Biochemist: The target is a DNA-binding protein from an unclassified Opitutaceae bacterium: MKLYADTSFIGSLYLHSDANHGAAVTALERLNTAPQFPLTPFGVVEIENMLSRLEYKGILHSAEVRQIMKMIKNDIGTGLLHSTPLHAYEWLQDTRDLIRKITPLTGTRTLDTMHIALARNSNATHFASFDKNQRKAAAAAKLQLFPSSI

The starting design is a 70-residue minibinder: MSFREIVSLFAERRRDFLRASAASGRHSPELLEQFYRSMKLRLRLYMQRNGYDVSDDEVADILRFIRRAD

Predicted structure:
Amino acid sequence: MKLYADTSFIGSLYLHSDANHGAAVTALERLNTAPQFPLTPFGVVEIENMLSRLEYKGILHSAEVRQIMKMIKNDIGTGLLHSTPLHAYEWLQDTRDLIRKITPLTGTRTLDTMHIALARNSNATHFASFDKNQRKAAAAAKLQLFPSSI
Amino acid sequence: MSFREIVSLFAERRRDFLRASAASGRHSPELLEQFYRSMKLRLRLYMQRNGYDVSDDEVADILRFIRRAD
Repeated sequence: MKLYADTSFIGSLYLHSDANHGAAVTALERLNTAPQFPLTPFGVVEIENMLSRLEYKGILHSAEVRQIMKMIKNDIGTGLLHSTPLHAYEWLQDTRDLIRKITPLTGTRTLDTMHIALARNSNATHFASFDKNQRKAAAAAKLQLFPSSI
Repeated sequence: MSFREIVSLFAERRRDFLRASAASGRHSPELLEQFYRSMKLRLRLYMQRNGYDVSDDEVADILRFIRRAD
């Protein structure tokens, strides 16, 4: 199973106090095979932005940000996260196609649609997200949802 | 990665988590248990990826060893 995770799912998985942390762990525990999470340079930018904003808001201490980044690095080293190249021209063209076909139906924002385009370009079968609107857009793009229900 | 390297990696993760908890003042038995549950998941997934046939009891034993690494 190849799972493309948006920033909402990654945040839930790595932030132990997050309201959806338990649900993220439980959903992964139920899998019979080890999943692959493609991590593109765009995904890294999104994760770093999320953690930096949480530090700005005072929700995370700088030591906690560093510890989470070390967990991410270790998860790349053990294969939970799979460093995946980014093909920018194809990605942007696929994003434009999705915007034309799906965004009038779902109202999905640019960066969120860019995640869905990457999921497809990474040959993901499932889109991992806790964001209801993102899940709606991913389903419209013919991706299976993970967890299957929230 | 060898067994010793796995144990060392997960012991380092534990020390990093505890150090961050001390620096932030954010700690509780519940957060610590969520951390260990998360590490158990990661260890199990690592073993499955590399073709090891391990039981939940064997994973729990490795985690108990890591908990004592300090």

How does it sit?

Structural biologist: Every structure and outcome here is computed, not measured. The binder's first helix lies along the target's A63 to D75, forming salt bridges with K70 and D75. Its second helix runs from the target's H16 past V25 and E29 to the loops around A34 and G79.

Biochemist: Is S38G, in helix 2, likely to hurt binding?

Structural biologist: No, it probably stays the same. Serine only grazes the target's H16 and H21, so glycine has little to lose. The starting design remains the baseline, our best so far.

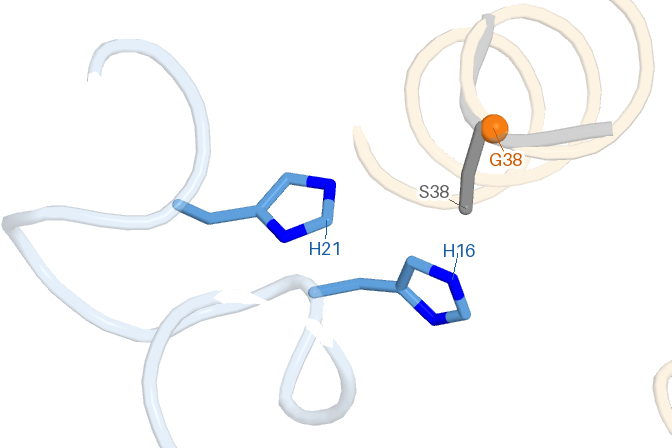
S38G near the target's H16 and H21, with the old side chain gray, the new one orange and target residues blue. Only one of the repeated predictions is pictured each time, with dashes for its possible hydrogen bonds; the text goes by what most predictions agree on, which may be fewer bonds.

Biochemist: How would you rate F35D/L41I, also in helix 2?

Structural biologist: Neutral, most likely, so neither is kept. Aspartate still meets the target's H16, and isoleucine, hydrophobic like leucine, still covers its V25, L28 and E29.

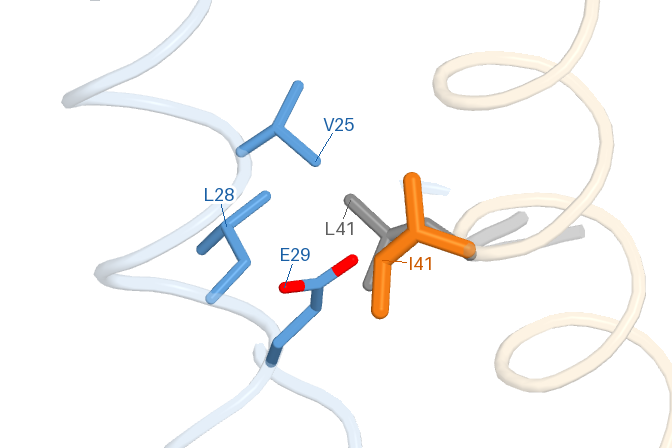
L41I with the target's V25, L28 and E29.

Biochemist: How does R26K, in the connecting loop, compare with the baseline?

Structural biologist: It is predicted to bind about as well, and is not adopted. Lysine preserves the positive charge, the salt bridge to the target's E64 and the hydrogen bond to its I59 backbone.

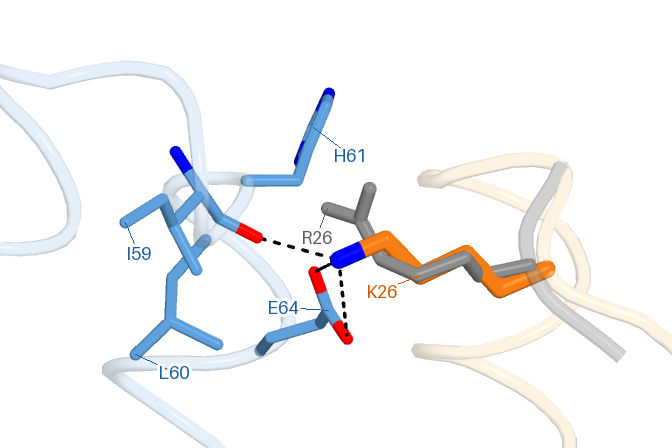
R26K with the target's I59, L60, H61 and E64.

Biochemist: What is the effect of Q34K in helix 2?

Structural biologist: Positive, by prediction. Glutamine rests against the target's H21, while the longer lysine reaches H16 too, which may explain the gain. The binder's R44 also adds a hydrogen bond to the target's L28 backbone. K34 joins the baseline.

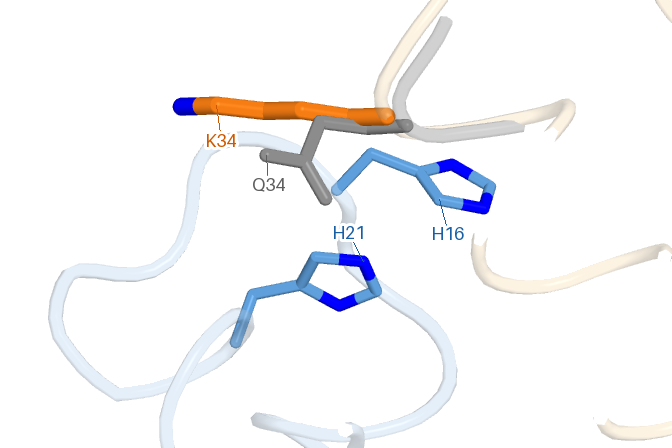
Q34K with the target's H16 and H21.

Biochemist: Would K34L/R49E weaken the interaction?

Structural biologist: Yes, it likely does, so the baseline stands. Leucine keeps the target's H21 but loses H16. Farther along helix 2, arginine hydrogen-bonds to the backbone of the target's P35 and G79, whereas glutamate merely brushes A34. Either mutation could be responsible.

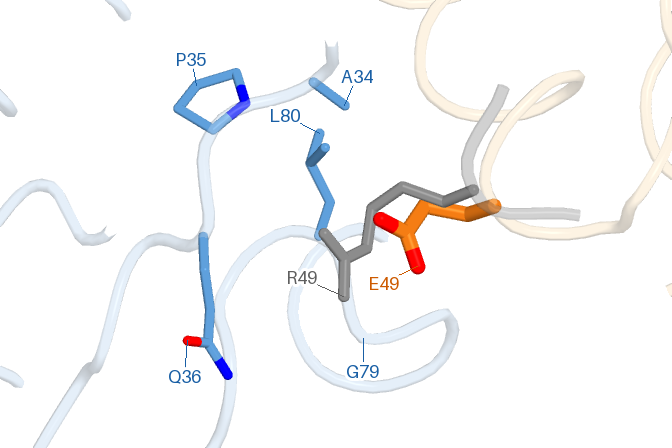
R49E with the target's A34, P35, Q36, G79 and L80.

Biochemist: What is your rating of S24A/R49K?

Structural biologist: Beneficial, most likely, and both enter the baseline. Alanine, in helix 1, keeps serine's contacts with the target's H61 and E64. Lysine retains the target's A34 but gives up arginine's backbone hydrogen bonds. The contacts don't explain the gain, and neither mutation can be credited alone.

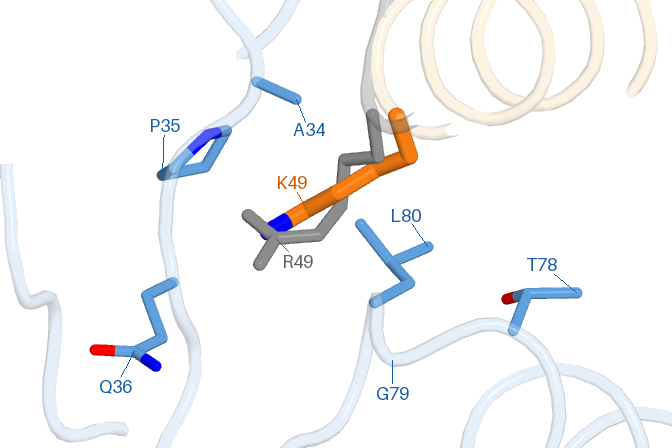
R49K with the target's A34, P35, Q36, T78, G79 and L80.

Biochemist: Describe how the K34I variant binds.

Structural biologist: More weakly than the baseline, in the prediction, so lysine stays. Isoleucine touches the target's H16 but not H21, and the binder's Y46 loses hydrogen bonds to the backbone of the target's N74 and D75. A short, branched side chain may suit this histidine pair less well than a long, flexible one.

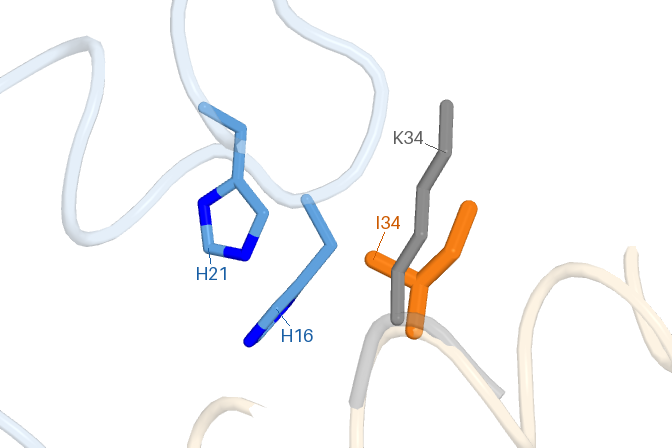
K34I with the target's H16 and H21.

Biochemist: What does E12K, in helix 1, do to binding?

Structural biologist: Its predicted effect is neutral, and it is not kept. A salt bridge with the target's K70 becomes two neighboring positive charges. Flexible lysines may be able to accommodate that.

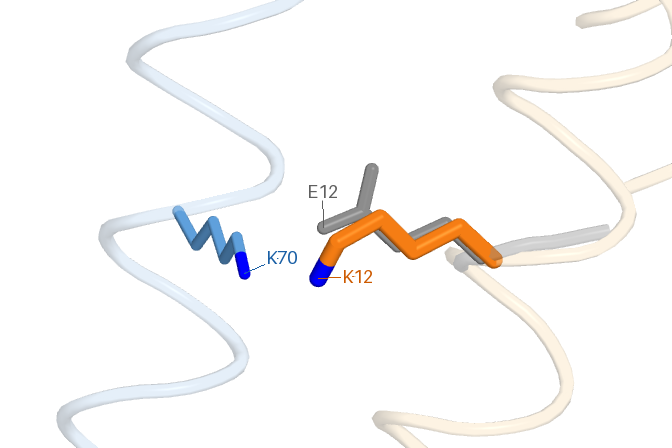
E12K with the target's K70.

Biochemist: Is E12Q likely to do harm?

Structural biologist: No, binding probably holds steady, and so does the baseline. Uncharged glutamine hardly reaches the target's K70. With the previous trial, this suggests that E12's salt bridge contributes little.

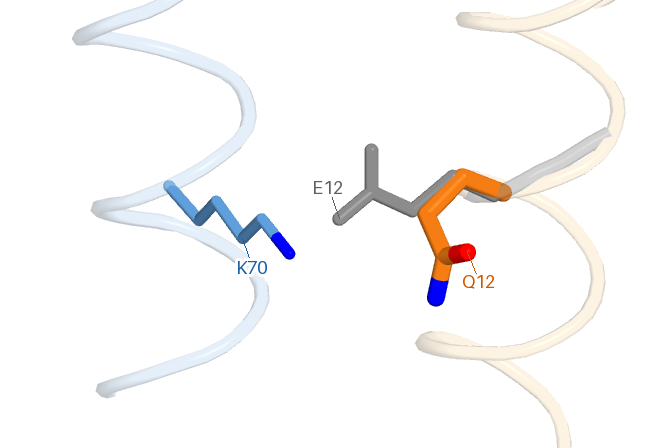
E12Q with the target's K70.

Biochemist: How do you rate L45V in helix 2?

Structural biologist: Harmful, most likely, so leucine stays. Valine keeps the target's L80 but trades A34 for P35, and the binder's L41 loses the target's V25 and E29. The shorter side chain may change how the helix settles.

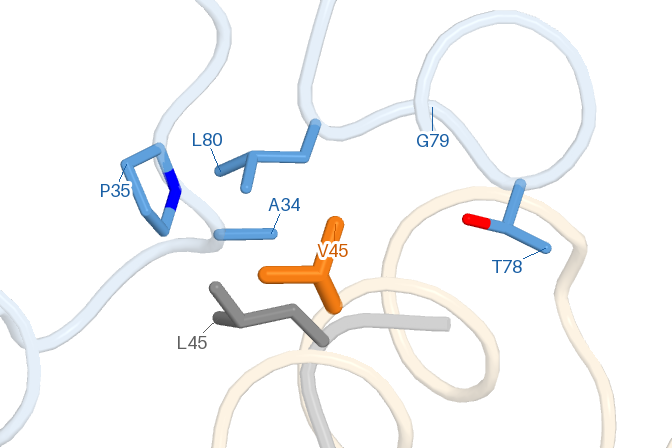
L45V with the target's A34, P35, T78, G79 and L80.

Biochemist: How does R37K/R42E, in the same helix, compare?

Structural biologist: It is predicted to bind far more weakly, and is discarded. In the baseline, R37 touches the target's V25, hydrogen-bonds to T26 and pairs with E29, while R42 meets the target's Y14 and pairs with D75. The variant cannot be placed reliably, so its contacts are unknown. Glutamate might repel D75, but the lysine could contribute too.

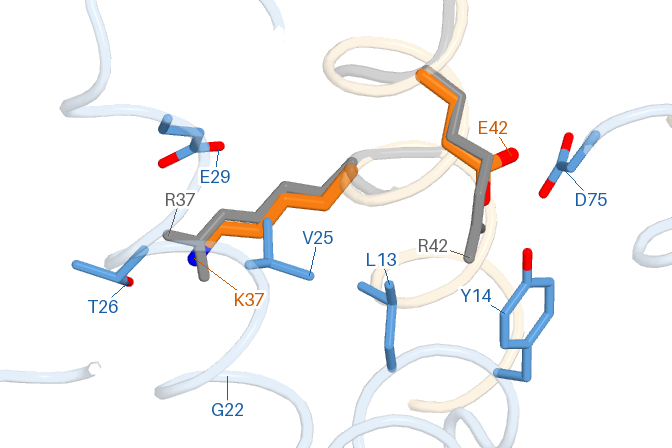
R37K/R42E laid onto the earlier design's pose, with the target's L13, Y14, G22, V25, T26, E29 and D75.

Biochemist: R44K/F65E?

Structural biologist: Negative, as modelled, so neither is kept. Arginine, in helix 2, hydrogen-bonds to the backbone of the target's E29 and L31, while lysine finds no lasting partner. Position 65, in helix 3, has no stable target contact either way, though a charge there could disturb the binder's fold. This trial cannot separate the two.

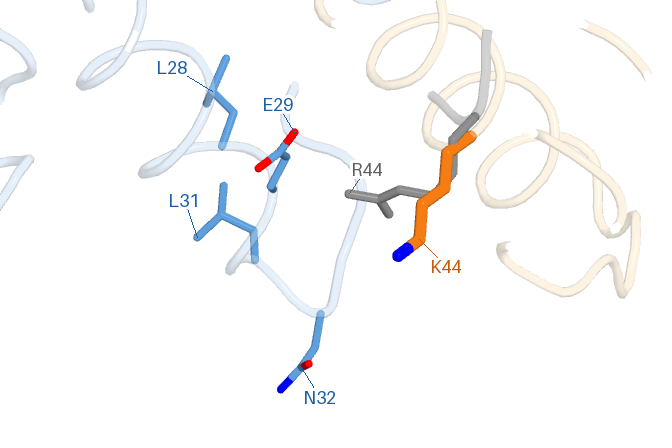
R44K with the target's L28, E29, L31 and N32.

Biochemist: Does D16G, in helix 1, hurt the interaction?

Structural biologist: No, it probably changes little, and the baseline stands. Aspartate's salt bridge with the target's K70 disappears, and glycine only skims Q67. This second bridge to K70 also seems dispensable on its own.

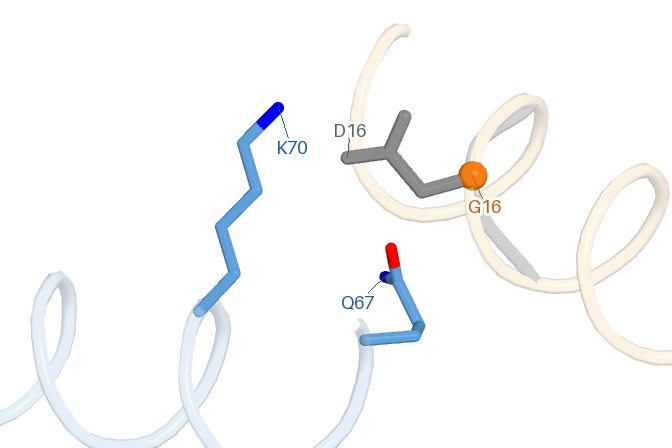
D16G with the target's Q67 and K70.

Biochemist: What rating does D16Y/L41G get?

Structural biologist: Very harmful, most likely, and it is dropped. No dependable binding arrangement emerges. Glycine removes the side chain covering the target's V25, L28 and E29, and may destabilize helix 2. Losing aspartate was tolerated, but bulky tyrosine could crowd the target near K70, so the blame is uncertain.

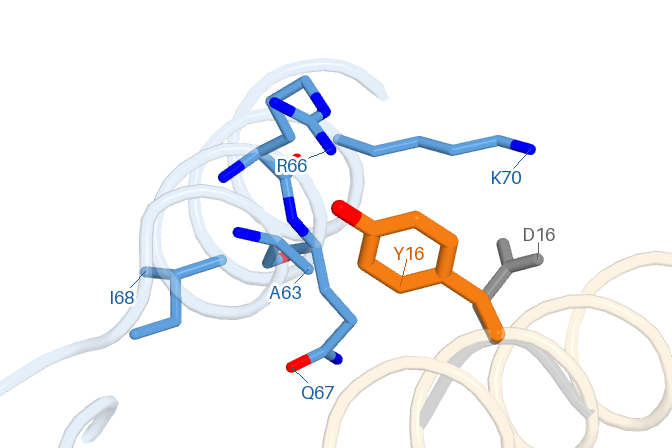
D16Y laid onto the earlier design's pose, with the target's A63, R66, Q67, I68 and K70.

Biochemist: How does R42F bind relative to the baseline?

Structural biologist: More tightly, by prediction, and it becomes the baseline. Arginine touches the target's Y14 and pairs with D75. Phenylalanine gives up that salt bridge and nestles against the target's L13, Y14 and L80. Covering this hydrophobic patch appears to be worth more than the charge pair.

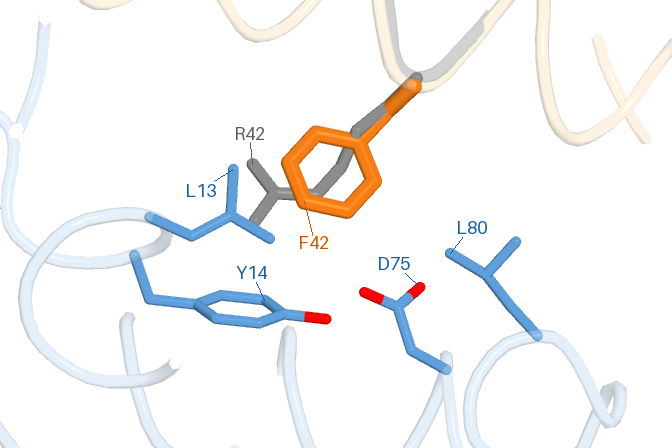
R42F with the target's L13, Y14, D75 and L80.

Biochemist: What is the effect of F35M?

Structural biologist: Neutral, as computed, so phenylalanine stays. Methionine also leans on the target's H16, suggesting that no aromatic ring is needed. The binder's K34 loses the target's H21 without evident cost, so touching both histidines may not fully explain lysine's advantage.

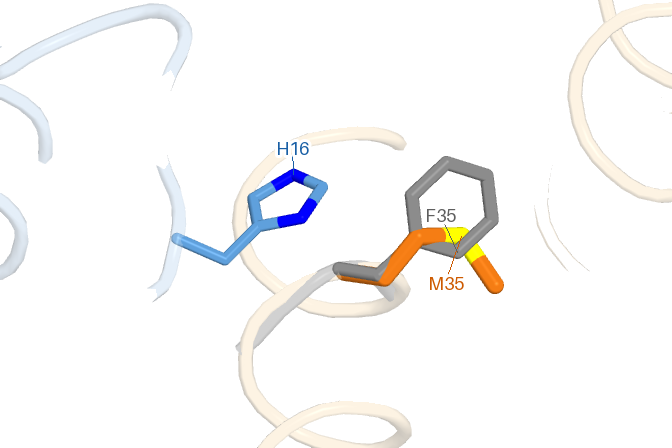
F35M with the target's H16.

Biochemist: Is R44T likely to weaken binding?

Structural biologist: No, it probably stays the same, and the baseline is unchanged. Threonine loses all of arginine's hydrogen bonds to the backbone of the target's L28, E29 and L31. Those bonds therefore seem optional, which casts some suspicion on F65E in the earlier pair, though that baseline differed.

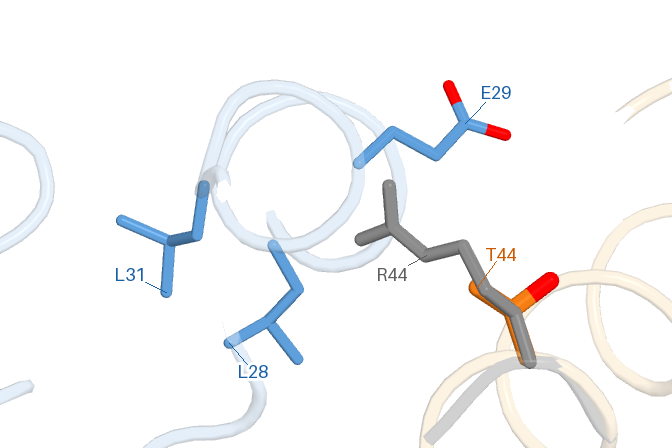
R44T with the target's L28, E29 and L31.

Biochemist: Which design is best overall?

Structural biologist: The one carrying S24A/Q34K/R42F/R49K, with a confidently modelled interface and far better predicted binding than the start: MSFREIVSLFAERRRDFLRASAAAGRHSPELLEKFYRSMKLFLRLYMQKNGYDVSDDEVADILRFIRRAD

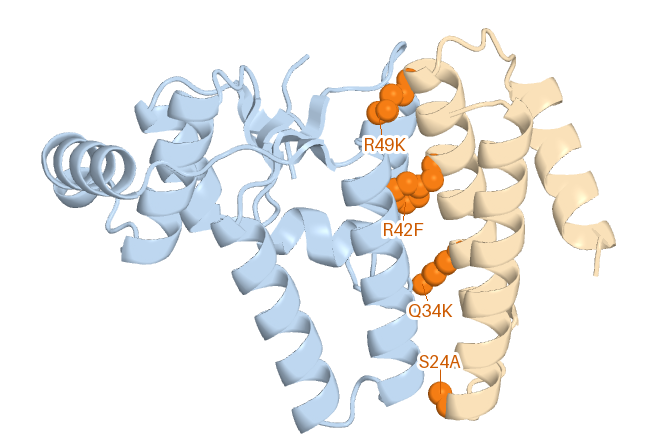
The final complex, with the target pale blue, the binder pale orange and side chains that differ from the start as orange spheres.

Biochemist: What does this target want from a binder?

Structural biologist: The predictions chiefly favor a well-fitted second helix: phenylalanine at 42 against the target's L13, Y14 and L80, leucine at 45 beside its A34, and lysine at 34 by its H16 and H21. Binder position 41 seems to need a hydrophobic side chain over the target's V25 and L28. Alanine at 24 and lysine at 49 are favored as a pair, and R37, which pairs with the target's E29, is prudent to keep.

Binder positions 12, 16, 26, 35, 38 and 44 each tolerate at least one substitution, and neither salt bridge to the target's K70 looks essential alone. The predictions argue against isoleucine at 34, valine at 45 and the pairs K34L/R49E and R44K/F65E, and most strongly against R37K/R42E and D16Y/L41G.